Side-chain changes in a nanobody against a DUF1801 protein

The target is a DUF1801 domain-containing protein from Bacilli.

Target sequence: MENEEVIAFIDNLGADWQVQLAKQLREMVHRTIPSVEERIQYKKPHFLKNGHYAAVISPSKDAIAFMIMNASGD

Starting nanobody, numbered sequentially along the chain: QVQLVESGGGLVQAGGSLRLSCAASGITGIIVIMAWYRQDPGKQRALVARITIFGIAKYDDSVKGRFTISRDNAKNTVHLQMNSLKPEDTAVYYCNADLFLSKTDYWGQGTQVTVSS

All the complexes described here are computed models, and every binding outcome is a prediction drawn from them, not a measurement.

1. G55->Q puts a side chain on a CDR2 glycine that has no consistent contact with the target. Introduced into the binder, it improves the predicted affinity, and this variant becomes the working design. Q55 only grazes the target's K49 and N70. A long polar side chain may suit those polar neighbors, but such light contact does not fully explain the gain.

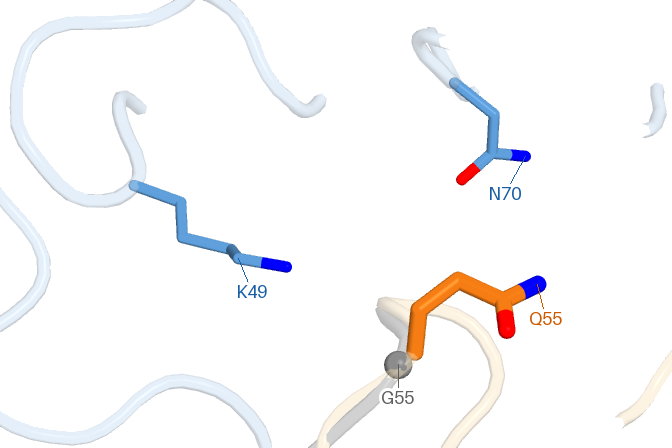
G55->Q beside target K49 and N70, with the old residue in gray, the new one in orange and the target's residues in blue. Dashes in these pictures mark polar contacts in a single prediction; a bond that most other predictions lack is treated as absent in the text.

2. V32->P replaces a CDR1 valine that rests against the target's helical M28, while Q55->G removes the glutamine near target K49 and N70. Predicted binding after the pair is greatly reduced, and neither change is kept. The binder can no longer be placed reliably on the target. Since the starting design docks with G55, suspicion falls on the proline, which restricts the backbone, lacks an amide hydrogen and may distort CDR1.

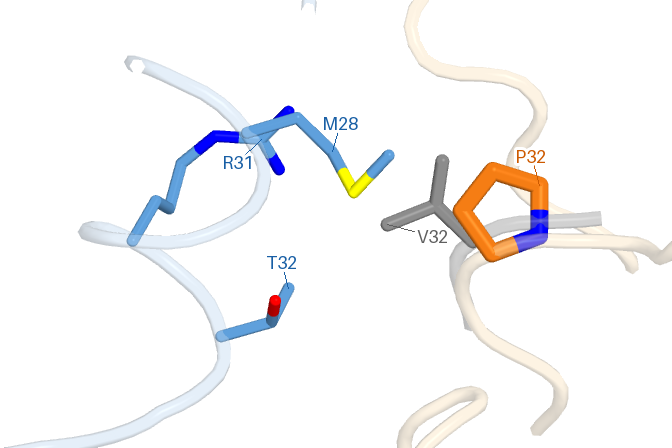
V32->P, superimposed on the earlier design's pose, with target M28, R31 and T32.

3. D98->E and F100->L both alter CDR3, where D98 brushes target R31 and F100 lies across the target's helical L21, Q24, L25 and M28. This variant is predicted to be a weaker binder than the working design and is set aside. E98 forms a salt bridge with R31, but L100 reaches only L25 and M28. The binder's F54 also gains contact with M28 and loses its backbone hydrogen bond to target K49. Leucine's smaller footprint may outweigh the new charge pair, though the two effects cannot be separated.

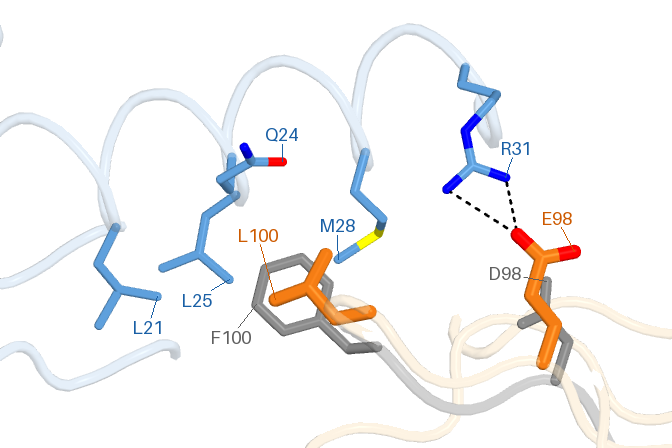
F100->L and D98->E with target L21, Q24, L25, M28 and R31.

4. F54->A removes a CDR2 ring that nestles among the target's V29, T32, I33, A54, A55 and I68, from a residue that also makes the backbone hydrogen bond to target K49. After this change the binder is expected to bind far more loosely, so F54 stays. No dependable bound arrangement emerges. The ring appears to fill a largely hydrophobic pocket between helix and strands, which a methyl group would leave mostly empty.

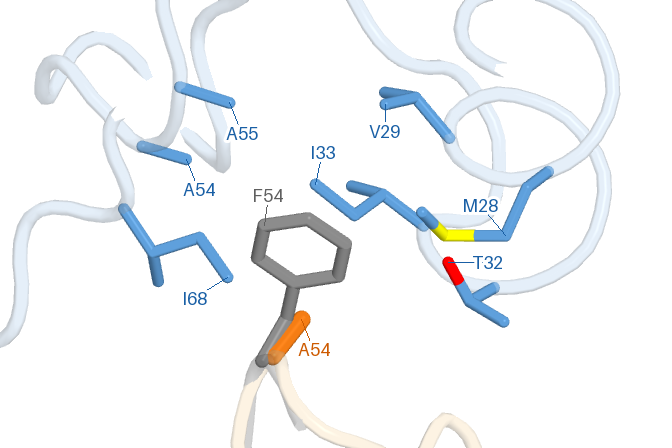
F54->A, superimposed on the earlier design's pose, with target M28, V29, T32, I33, A54, A55 and I68.

5. L101->H exchanges a CDR3 leucine that leans on target Q24 for a polar ring. It gives a lower computed affinity, and the leucine is retained. H101 does form a hydrogen bond to Q24. Both partners can also bond to water, however, so that interaction probably gains too little to replace the leucine's packing.

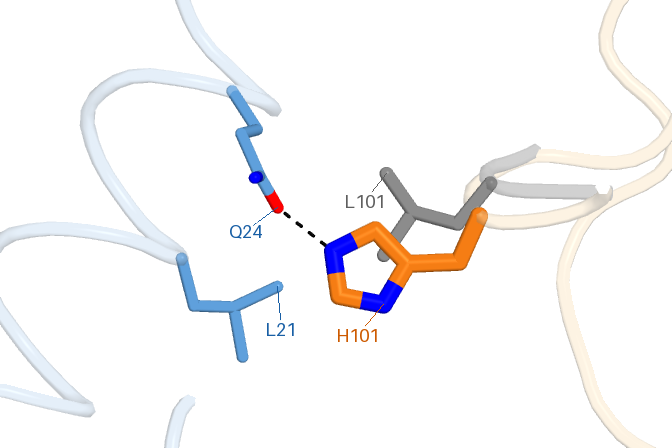
L101->H with target L21 and Q24.

6. V32->A shortens the CDR1 residue against target M28, and A57->T enlarges a CDR2 residue with no lasting target contact. Modeled binding after these changes is improved, and both enter the working design. A32 still meets M28, and T57 stays out of contact. Elsewhere, the binder's I30 now reaches M28 and its T52 hydrogen-bonds to the backbone of target T32, while its I56 lets go of target I33. The smaller alanine may let the loops settle closer to the helix, but this variant alone cannot assign the credit.

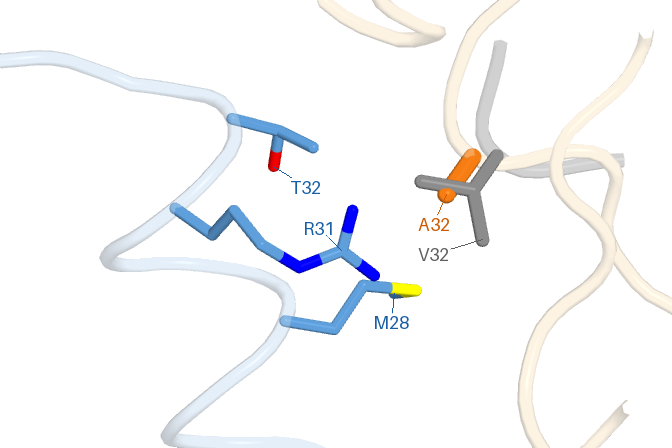
V32->A with target M28, R31 and T32.

7. I30->V trims one carbon from a CDR1 isoleucine that spans the target's M28, on the helix, and F66, on a strand. The variant is predicted to be the weaker binder, so I30 remains. V30 holds on to M28 but loses F66, which suggests that isoleucine's extra length is needed to bridge the two hydrophobic side chains.

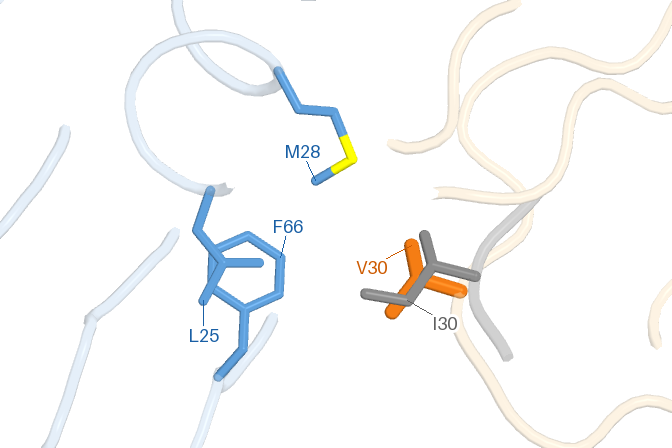
I30->V with target L25, M28 and F66.

8. F100->Q puts a flexible amide in place of the CDR3 ring covering target L21, Q24, L25 and M28. The binder is then expected to bind much more loosely, and the change is dropped. Q100 keeps M28 and hydrogen-bonds to target R31, leaving the rest of the patch. The binder's I56 regains target I33, but its T52 loses the bond to the backbone of target T32. A polar contact seems a poor trade for covering the two leucines.

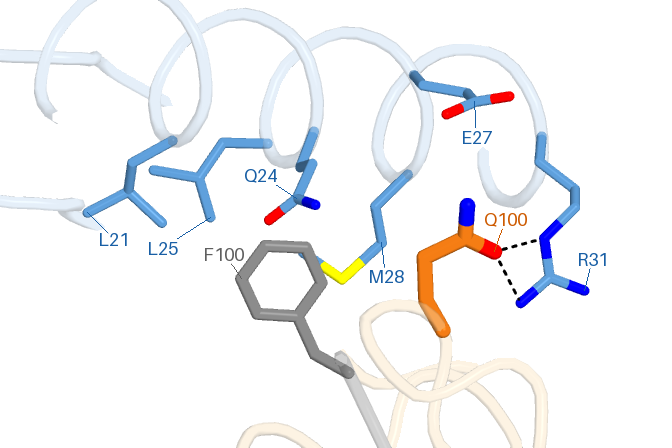
F100->Q with target L21, Q24, L25, E27, M28 and R31.

9. I33->W places a bulky indole in the binder's CDR1, where isoleucine only skims target R31 and T32. Introducing it compromises the predicted affinity, and the working design stays as it is. W33 touches the same two residues just as lightly. The contacts do not explain the loss, although the larger ring might fit poorly among the binder's own side chains.

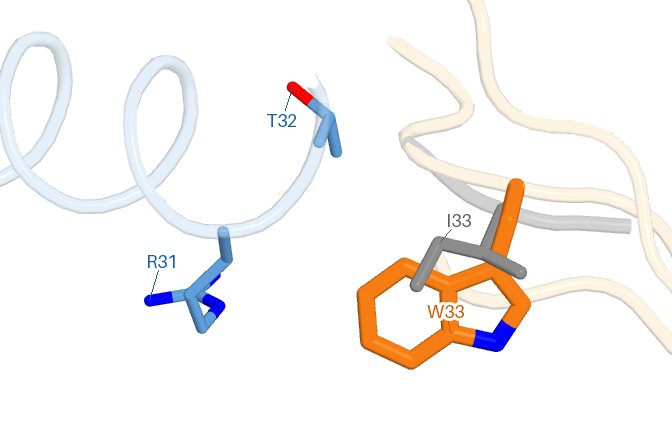
The binder's I33->W with target R31 and T32.

10. F100->Y adds a hydroxyl to the CDR3 ring seated on target L21, Q24, L25 and M28. Computed binding after this change is sharply reduced, and phenylalanine is kept. Y100 lies against target E27, M28 and R31 instead, while the binder's L101 picks up L25. Burying a hydroxyl against leucines is costly, which probably sends the ring toward the charged residues.

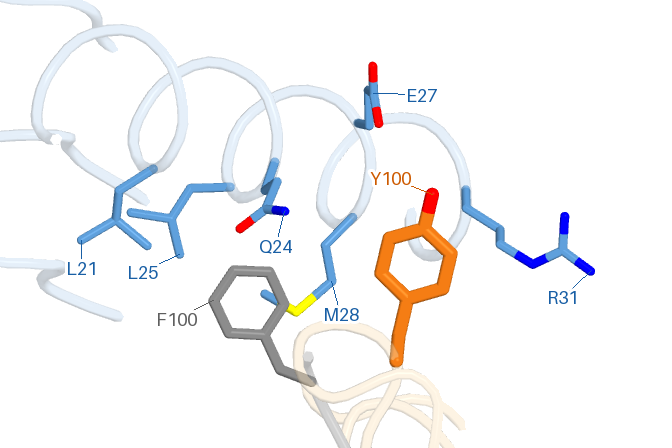
F100->Y with target L21, Q24, L25, E27, M28 and R31.

11. F54->D and I56->N make two CDR2 positions polar. F54 occupies its pocket, here also touching target F66, and I56 rests on target P34 and K49. The variant is predicted to be by far the weaker binder and is discarded. It has no trustworthy docked position from which to read contacts. A carboxylate in a hydrophobic pocket should be very unfavorable, though the asparagine may share the blame.

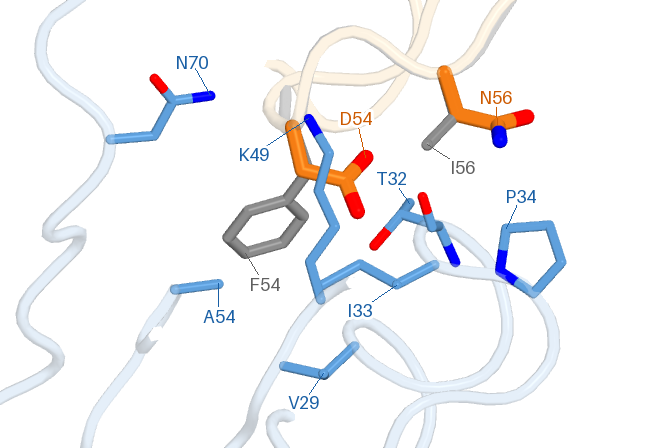
F54->D and I56->N, superimposed on the earlier design's pose, with target V29, T32, I33, P34, K49, A54 and N70.

12. I56->V shortens the CDR2 side chain on target P34 and K49 while keeping it branched and nonpolar. After this change the binder is expected to bind more tightly, and V56 joins the working design. Valine keeps the contact with P34, in a target loop, and gives up K49. It may fit more easily beside that loop, but no new contact accounts for the improvement.

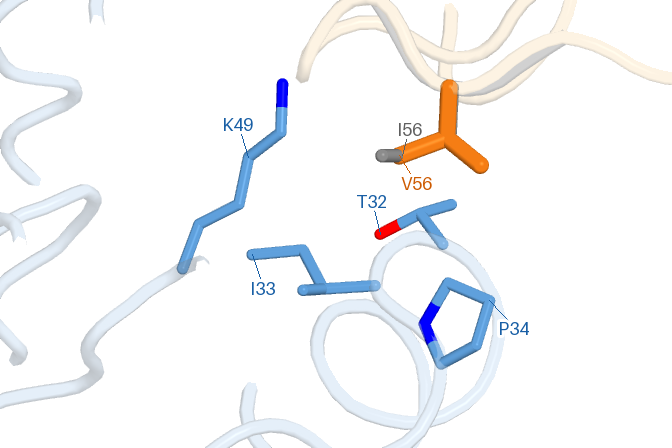
I56->V with target T32, I33, P34 and K49.

13. F54->K and F100->S replace both the CDR2 ring in the target's pocket and the CDR3 ring on its helix. Together they give a severely compromised predicted affinity, and neither is carried forward. The model finds no convincing placement for the binder. Lysine would bring a charge into nonpolar surroundings and serine would cover little of the helix, so either or both could be responsible.

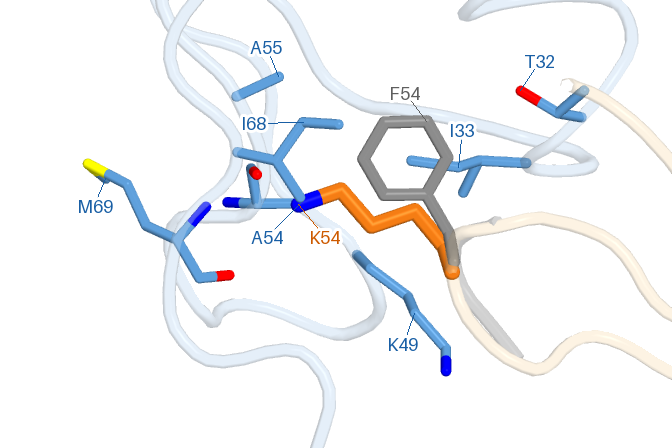
F54->K, superimposed on the earlier design's pose, with target T32, I33, K49, A54, A55, I68 and M69.

14. F100->Y is now made in the design carrying V56, where F100 still covers target L21, Q24, L25 and M28. Predicted binding is reduced, and F100 stays. The tyrosine again shifts to target E27, M28 and R31, this time hydrogen-bonding to E27. The binder's L101 gains L25 and M28, but its D98 loses the salt bridge it makes with R31 in the working design. The repeated shift supports the idea that the hydroxyl draws the ring off its hydrophobic seat.

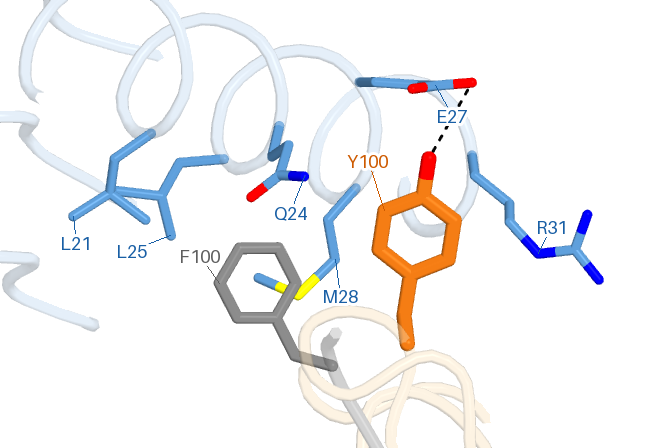
F100->Y with target L21, Q24, L25, E27, M28 and R31.

15. F54->D puts an acid where the CDR2 ring meets target V29, T32, I33, A54, A55 and I68, and F100->L replaces the CDR3 ring on the helix. Against the working design, this variant is modeled as much the weaker binder and is not kept. Its position on the target is unresolved. L100 still allows docking in variant 3, whereas every variant lacking F54 loses a clear pose, so the aspartate is the likelier main cause.

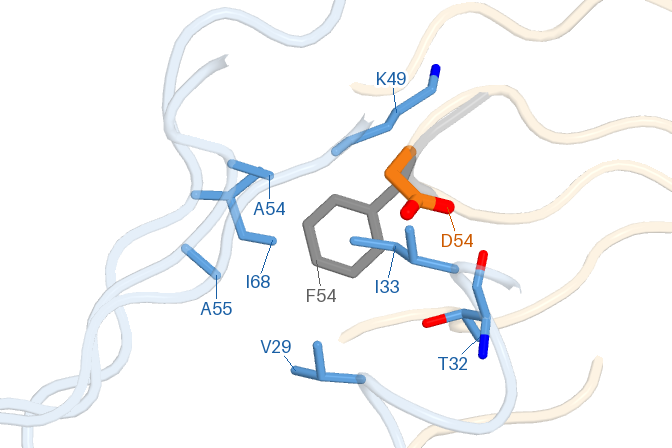
F54->D, superimposed on the earlier design's pose, with target V29, T32, I33, K49, A54, A55 and I68.

16. A32->V returns the original valine to the CDR1 position touching target M28, with the binder's T57 left in place. The binder is then expected to bind more loosely, so alanine is retained. V32 still contacts M28, but the binder's I30 loses it, while F54 gains target F66. This isolates a benefit of alanine at position 32, probably because it leaves room for I30 to reach the methionine.

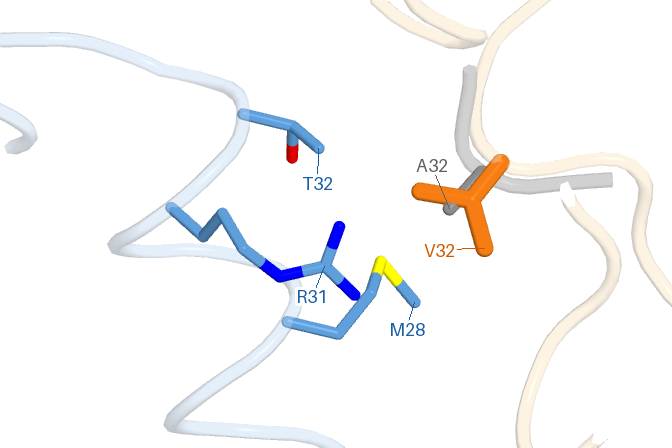
A32->V with target M28, R31 and T32.

The best design overall is variant 12, which carries V32->A, G55->Q, I56->V and A57->T. It is predicted to bind far better than the starting nanobody, and its interface is modeled with confidence.

Final sequence: QVQLVESGGGLVQAGGSLRLSCAASGITGIIAIMAWYRQDPGKQRALVARITIFQVTKYDDSVKGRFTISRDNAKNTVHLQMNSLKPEDTAVYYCNADLFLSKTDYWGQGTQVTVSS

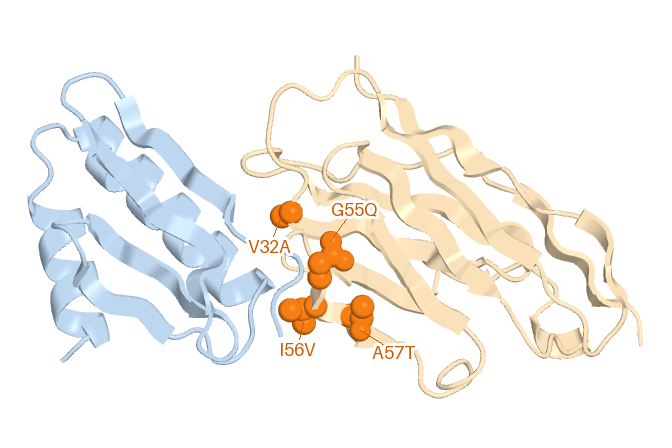
The whole final complex, with the target in pale blue, the binder in pale orange and the side chains that differ from the start as orange spheres.

Against this target, the predictions favor a binder anchored by two phenylalanines. F54 fills the pocket formed by target V29, T32, I33, A54, A55 and I68, and F100 covers target L21, Q24, L25 and M28. Around them, the binder's nonpolar side chains need the appropriate size: isoleucine at 30 to span target M28 and F66, alanine at 32 against M28, valine at 56 on target P34, and leucine at 101 on target Q24.

Glutamine is preferred to glycine at binder position 55 and ends up against target A71. The binder's I53 contacts target I68, its T52 bonds to the backbone of target T32, and its D98 pairs with target R31, although none of these three is tested alone, and neither is T57.

The predictions argue against small or charged residues at binder position 54, polar replacements at 100 (even tyrosine), proline at 32 and tryptophan at 33. They also disfavor giving up hydrophobic packing on the target's helix in exchange for a new hydrogen bond.